How does a small protein grip a surface made largely of loops and strands, where greasy side chains lie among charges and exposed backbone? It has to cover the nonpolar patches without stranding polar groups away from water. That was the problem posed by this site on a DUF2314 domain-containing protein from unclassified Caudoviricetes.

The target sequence, possibly one domain of the protein, was: MLRQKISFINGEEMNRLHPATFEIPSENFRRNVPDGAYVKVGLKKEGEMSERFWAKVTKSRVVDGNIRYEAEVSNDLVFYNYKFGDKIGFGPENVLGYTEN

The starting design, a 92-residue minibinder, was: MEKVSRETAAELILALLKEEAKKQPEEPYFDILPAIAAIFMGVDLEELDELYEDIAPYLTPIQQRFVREVIEVAKRKAGDPGFVERLFPPAR

In silico complex, binder last:
């Protein structure tokens, strides 16, 4: 029996597969998310429903040449066991949306 | 104060799913999940199965699966009155 992994949705991949219907923020925005910004990210797990949610970016850094964001979950999730304040990490490829401030 | 009649819930859920499917036909539920969960949490627990039967004929298979899964969460979270409030980000 294989272990199931929870992973972040790759929005760049989904946009490539469904360019007419799966919209994502521009590459420039996704690579330059400012600290304090709210972005939408999503979780997926094989055989389960996926879920998009809000996270507040608290820090960005470069790890092995790749941009990495640290963020805090900004709403409790319905299908997954993440809650407000939980710390998560993701990249520009995982940024599915944003809200204007 | 946040109770929702089964009839009103059915109308709201169908309207939300219809609008979401126009935007995201491959996965027609992503942006409305907190709203759908809140509506189910506002319906009396004993009415959720009948609510499903009321709306299911109007749903695609993916929407039916989505709704069934949210109903199961609503049943598990019935004893947690703060659950709905935590599905939305703080005011910003």
């Amino acid at each position: 029996m294989l272990r199931q992994k929870i992973s972040f949705i790759n929005g760049e991949e989904m946009n490539r597969l469904h360019p007419a219907t799966f919209e994502i923020p521009s590459e420039n925005f996704r690579r330059n998310v400012p600290d304090g910004a709210y972005v939408k990210v999503g979780l997926k797990k094989e055989g389960e429903m996926s879920e998009r949610f809000w996270a507040k970016v608290t820090k960005s850094r470069v790890v092995d040449g790749n941009i990495r964001y640290e963020a805090e979950v900004s709403n409790d999730l319905v299908f997954y066991n993440y809650k407000f304040g939980d710390k998560i990490g993701f990249g520009p490829e995982n940024v599915l949306g944003y809200t204007e401030n | 104060m946040e109770k929702v009649s089964r009839e009103t819930a059915a109308e709201l859920i169908l309207a939300l799913l219809k609008e979401e499917a126009k935007k995201q036909p491959e996965e027609p539920y992503f942006d409305i999940l907190p709203a759908i969960a809140a509506i189910f949490m506002g319906v009396d627990l004993e009415e959720l199965d009948e609510l499903y039967e009321d709306i299911a004929p109007y749903l695609t298979p993916i929407q039916q699966r989505f709704v069934r899964e949210v109903i199961e969460v609503a049943k598990r979270k019935a004893g947690d009155p703060g659950f709905v409030e935590r599905l939305f980000p703080p005011a910003r």

All structures and binding outcomes here were computed, and none was tested by experiment. Each candidate carried mutations in the binder and was compared with the incumbent, the best design up to that point.

## Candidate 1: two loop charges

Glu27Lys+Phe88Asp was predicted to weaken binding greatly. Glu27 had only grazed target Ser50, and Phe88 target Ser74 and Asn75, yet the candidate could not be placed reliably. Such light contacts did not explain the loss.

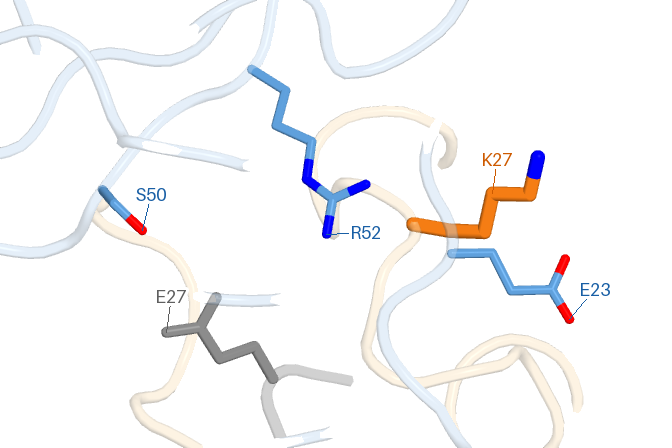
Glu27Lys, overlaid on the earlier pose near target Glu23, Ser50 and Arg52, with the old side chain gray, the new one orange and target residues blue. Each close-up shows one of several predicted models, with close polar atoms joined by dashes; the text follows the consensus of the predictions, so the two can differ.

## Candidate 2: position 87

Leu87Trp was expected to hurt badly. In the binder's fifth helix, leucine had rested against target Asp76 and Val78. With tryptophan no dependable arrangement emerged, perhaps because its broad ring needed more room.

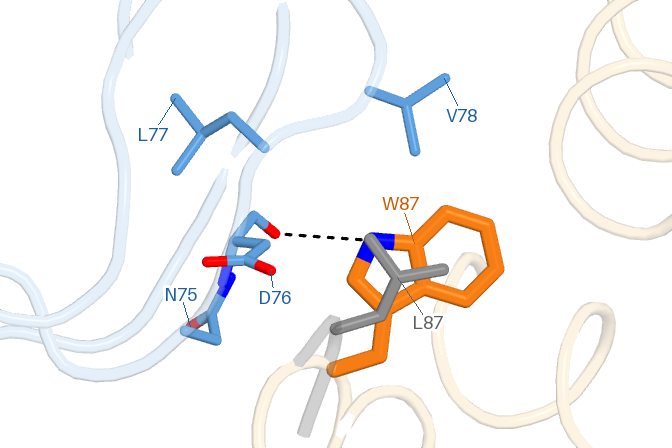
Leu87Trp beside target Asn75, Asp76, Leu77 and Val78.

## Candidate 3: position 23

Lys23Gln left predicted binding essentially unchanged. Both loop side chains merely brushed target Thr21, so the charge apparently mattered little. The incumbent kept its lysine.

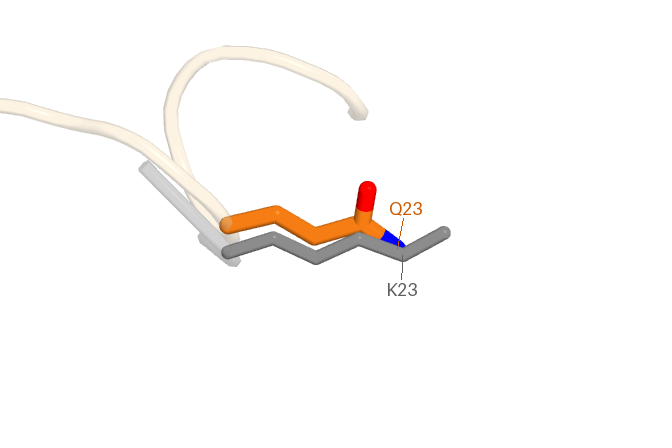
Lys23Gln, with no target residue near enough to draw.

## Candidate 4: two prolines

Pro25Asp+Pro34His was predicted to strengthen binding. Position 25 gave up its loop contact with target Thr21. In the second helix, Pro34 had made no lasting contact, whereas histidine lay against target Glu51 and hydrogen-bonded to it. Binder Tyr29 also moved from target Met49 to hydrogen-bond with Arg52. Histidine's pairing with an acid was a plausible cause, though neither mutation was tried alone. Both were carried forward.

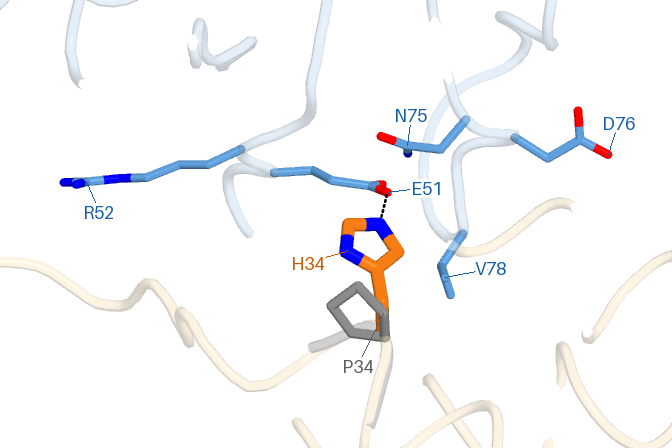
Pro34His among target Glu51, Arg52, Asn75, Asp76 and Val78.

## Candidate 5: positions 69 and 90

With Glu69Val+Pro90Trp, predicted binding was far weaker. Glu69, in the fourth helix, had touched target Phe79 while sitting near the like charge of target Glu48; loop residue Pro90 had met target Phe84. Removing that possible repulsion did not yield a credible complex, and either mutation could have been responsible.

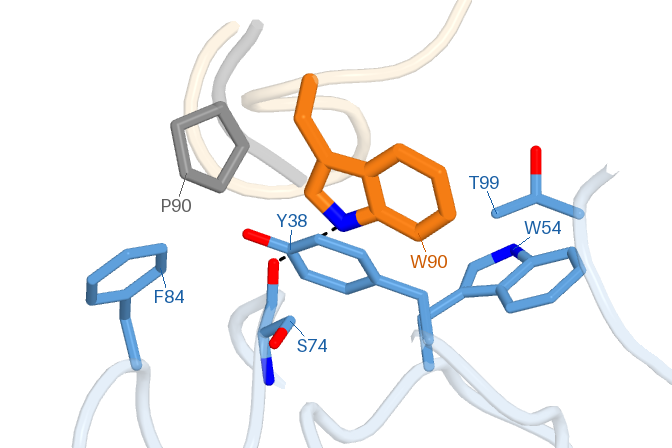
Pro90Trp near target Tyr38, Trp54, Ser74, Phe84 and Thr99.

## Candidate 6: positions 29 and 87

Tyr29Val+Leu87Glu was predicted to bind much more weakly, with no settled placement. Valine removed the loop ring that had met target Ser50 and Arg52, along with the hydrogen bond to Arg52. Leu87 had only skimmed target Asn75, Asp76 and Val78, but glutamate there might have been repelled by Asp76.

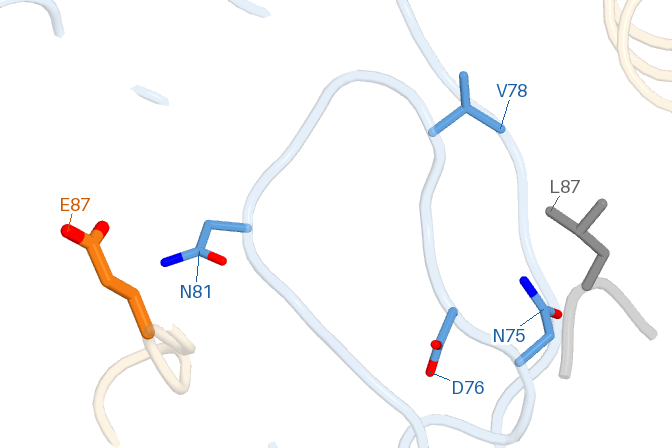
Leu87Glu, overlaid on the earlier pose near target Asn75, Asp76, Val78 and Asn81.

## Candidate 7: positions 29 and 34

Tyr29Phe+His34Arg was expected to hurt severely, and its position on the target was uncertain. Phenylalanine lacked the hydroxyl for bonding to target Arg52. Arginine could in principle pair with target Glu51, but may have fitted worse than compact histidine. The two effects could not be separated.

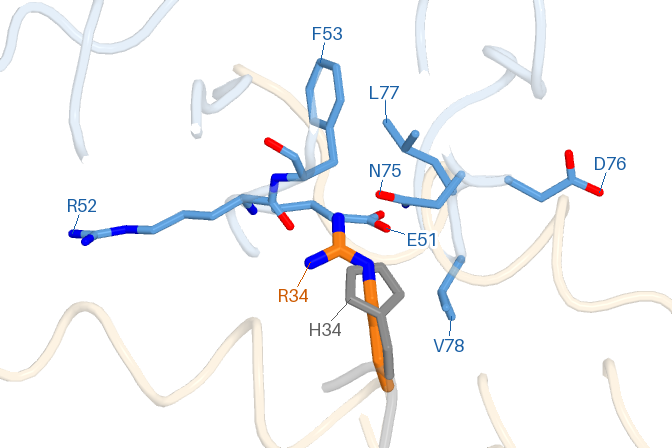
His34Arg, overlaid on the earlier pose near target Glu51, Arg52, Phe53 and Asn75 through Val78.

## Candidate 8: the fourth helix

Predicted binding fell sharply with Arg65Gly+Glu69Tyr, and no trustworthy complex formed. Arg65 had hydrogen-bonded to the target's Gly47 backbone, made a salt bridge with Glu48 and leaned on Met49. Glycine could do none of this and tends to loosen helices, while tyrosine may have crowded target Phe79.

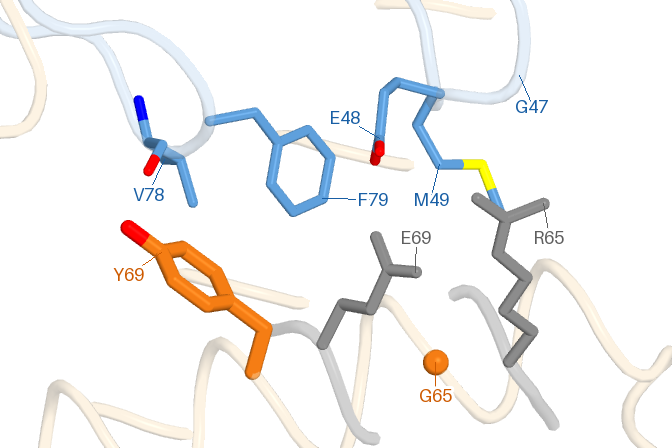
Arg65Gly+Glu69Tyr, overlaid on the earlier pose near target Gly47, Glu48, Met49, Val78 and Phe79.

## Candidate 9: two nonpolar residues

Leu33Met+Phe66Ser was predicted to weaken binding drastically. Leu33 had nestled against target Glu51, Val78 and Phe79, and Phe66 against that same Phe79. The candidate found no convincing fit, plausibly because flexible methionine and small, polar serine covered this greasy patch poorly.

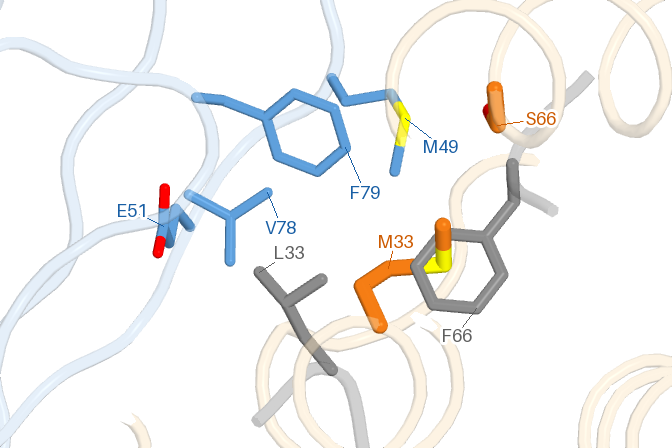
Leu33Met+Phe66Ser facing target Met49, Glu51, Val78 and Phe79.

## Candidate 10: position 89

Pro89Leu was predicted to bind more weakly. Proline, in the binder's terminal loop, had lain against target Trp54, while leucine only grazed target Ser74 and Asn75. Neighboring Pro90 traded target Phe84 for Tyr38, suggesting that the loop had shifted and left leucine without a good partner in this design.

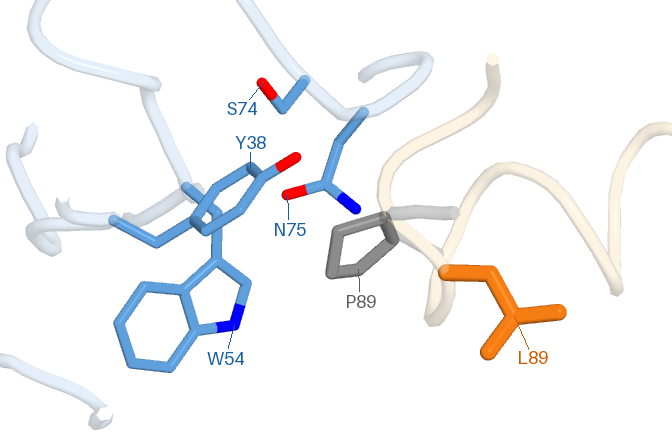
Pro89Leu near target Tyr38, Trp54, Ser74 and Asn75.

## Candidate 11: position 28

Pro28Tyr was expected to help. Proline had touched only target Met49; tyrosine spread along Gly47, Glu48 and Met49, and its backbone hydrogen-bonded with target Ser50. Unlike proline, tyrosine has a backbone NH to donate, which probably mattered alongside its larger surface. Binder Tyr29 lost its hydrogen bond to target Arg52, yet this candidate became the incumbent.

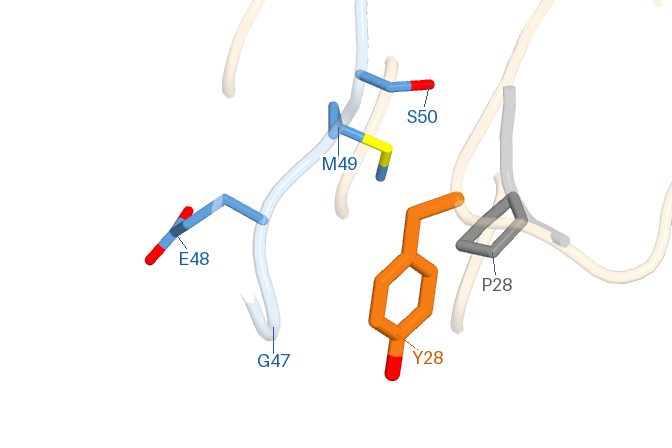
Pro28Tyr along target Gly47, Glu48, Met49 and Ser50.

## Candidate 12: positions 29 and 69

For Tyr29Arg+Glu69Asp, predicted binding was much weaker and the docking unresolved. Arginine put a positive charge where tyrosine had lain against target Arg52. Aspartate kept the negative charge near target Glu48, with less reach toward Phe79. Either could have done the damage.

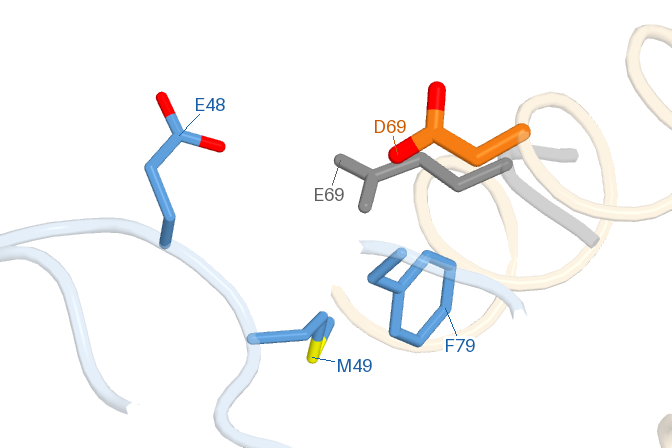
Glu69Asp, overlaid on the earlier pose near target Glu48, Met49 and Phe79.

## Candidate 13: alanine at 89

Pro89Ala was expected to hurt. Alanine still touched target Trp54, but binder Pro90 again left target Phe84 for Tyr38. A smaller side chain and freer backbone may have held the loop less well.

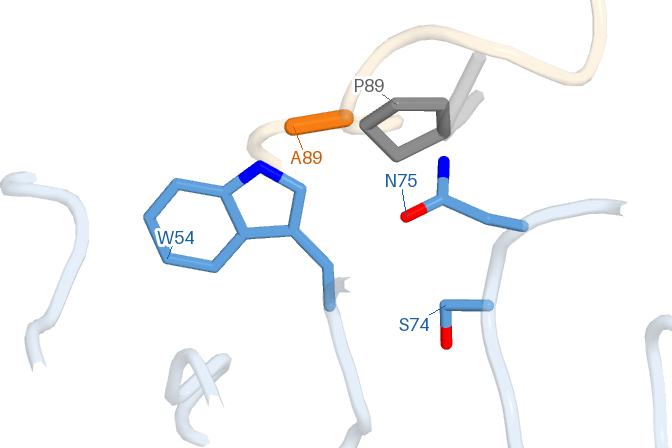
Pro89Ala near target Trp54, Ser74 and Asn75.

## Candidate 14: positions 77 and 89

Lys77Arg+Pro89Leu was predicted to bind more tightly. Lys77, in the fourth helix, had lacked a persistent partner; arginine formed a salt bridge with target Asp76. Leucine now kept proline's contact with target Trp54 and added Tyr38 and Thr99. Since Pro89Leu had been unfavorable earlier, its fit seemed to depend on context, whether Arg77, the recently acquired Tyr28 or both. Both mutations joined the incumbent.

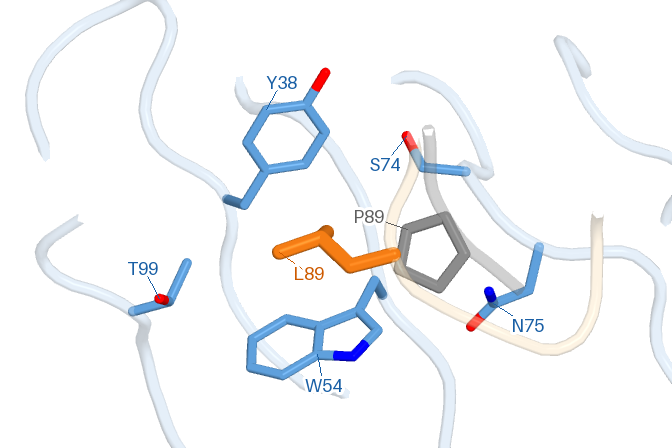
Pro89Leu among target Tyr38, Trp54, Ser74, Asn75 and Thr99.

## Candidate 15: phenylalanine and glycine

Tyr29Phe+Leu87Gly was predicted to weaken binding greatly, leaving no reliable arrangement. Tyr29 had regained its hydrogen bond to target Arg52, which phenylalanine could not supply. Leu87 had bonded to target Asn75 through its backbone; glycine could too, but may have unsettled the helix presenting it.

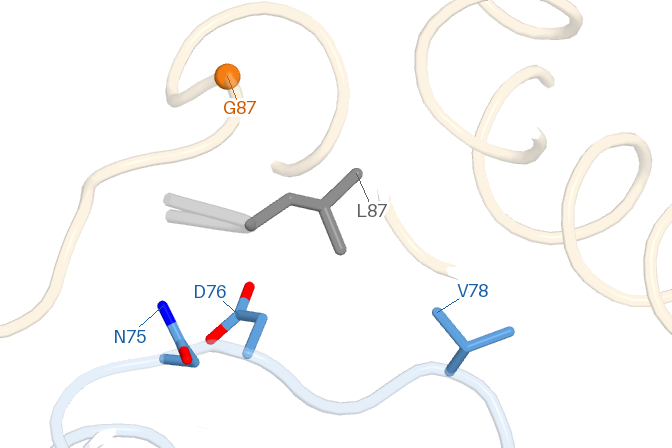
Leu87Gly, overlaid on the earlier pose near target Asn75, Asp76 and Val78.

## Candidate 16: positions 27 and 92

Predicted binding was stronger with Glu27Pro+Arg92Pro. Position 27 lost a faint contact with target Met14, while position 92 surrendered a hydrogen bond to target Thr99 and now just brushed Asn101. Binder Tyr29, however, left target Arg52 and settled against Ile9, Met14 and Phe22. Pro27 may have shaped the loop to favor this nonpolar seat, though it was never isolated. Both prolines were retained.

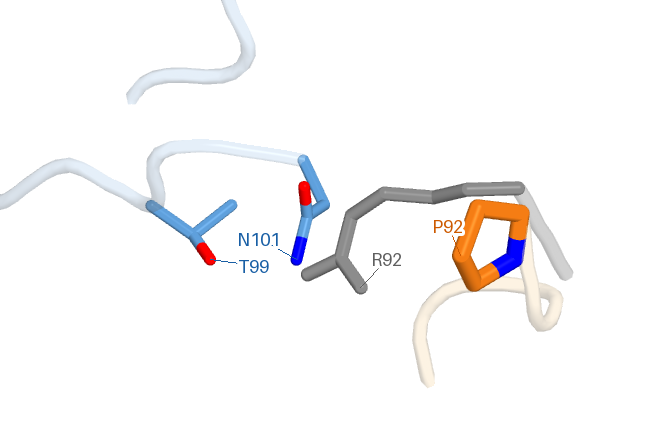
Arg92Pro near target Thr99 and Asn101.

## Candidate 17: position 66

Phe66Val was expected to hurt greatly. Phenylalanine had spanned target Met49 and Phe79, whereas valine reached only Met49. Binder Asp80 also came near the like charge of target Asp76. Together with the earlier serine, this suggested that nonpolar character was not enough and the ring's reach mattered.

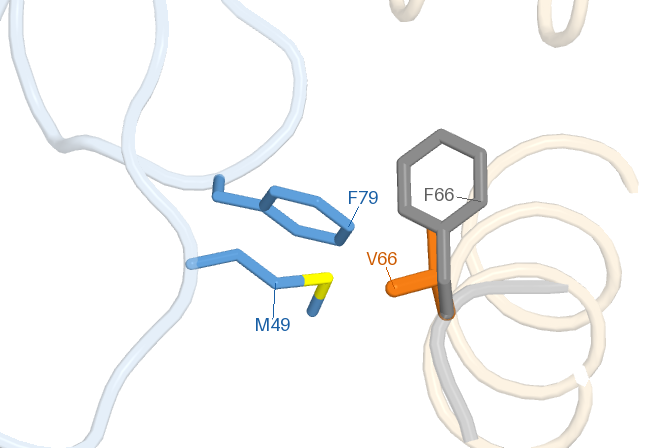
Phe66Val facing target Met49 and Phe79.

## What the predictions favored

The best design was candidate 16, with a confidently modelled interface and far stronger predicted binding than the start. It carried Pro25Asp+Glu27Pro+Pro28Tyr+Pro34His+Lys77Arg+Pro89Leu+Arg92Pro.

Its sequence was: MEKVSRETAAELILALLKEEAKKQDEPYYFDILHAIAAIFMGVDLEELDELYEDIAPYLTPIQQRFVREVIEVAKRRAGDPGFVERLFLPAP

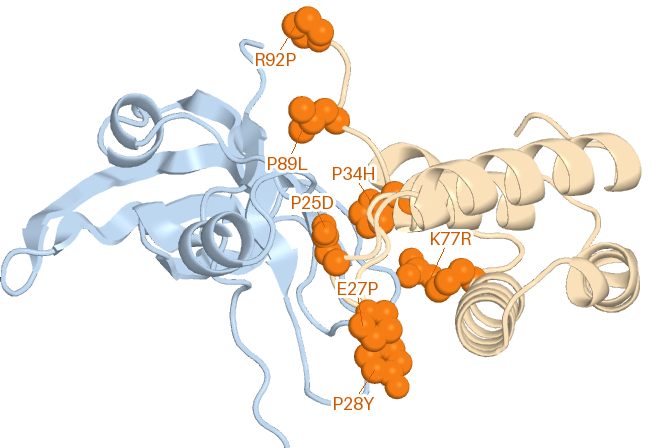
The final complex, with the target pale blue, the binder pale orange and side chains changed from the start as orange spheres.

The predictions favored nonpolar cover over target Met49, Val78 and Phe79, supplied by a large ring at binder position 66 with Leu33, Val70 and Val73. They favored Tyr28 with its backbone paired to target Ser50, and Tyr29 against target Ile9, Met14 and Phe22. Binder Leu89 suited target Tyr38 and Trp54, but only alongside other mutations.

Around these patches, the favored design met target acids with complementary binder groups: His34 for Glu51, Arg65 for Glu48, and Arg77 and Arg86 for Asp76. Binder Asp31 answered target Arg52.

The predictions argued against shrinking binder Phe66 or enlarging Leu87 to tryptophan. Every replacement of binder Tyr29 or Glu69 also fared badly, although always with a second mutation, so those positions called for caution without being shown to be essential.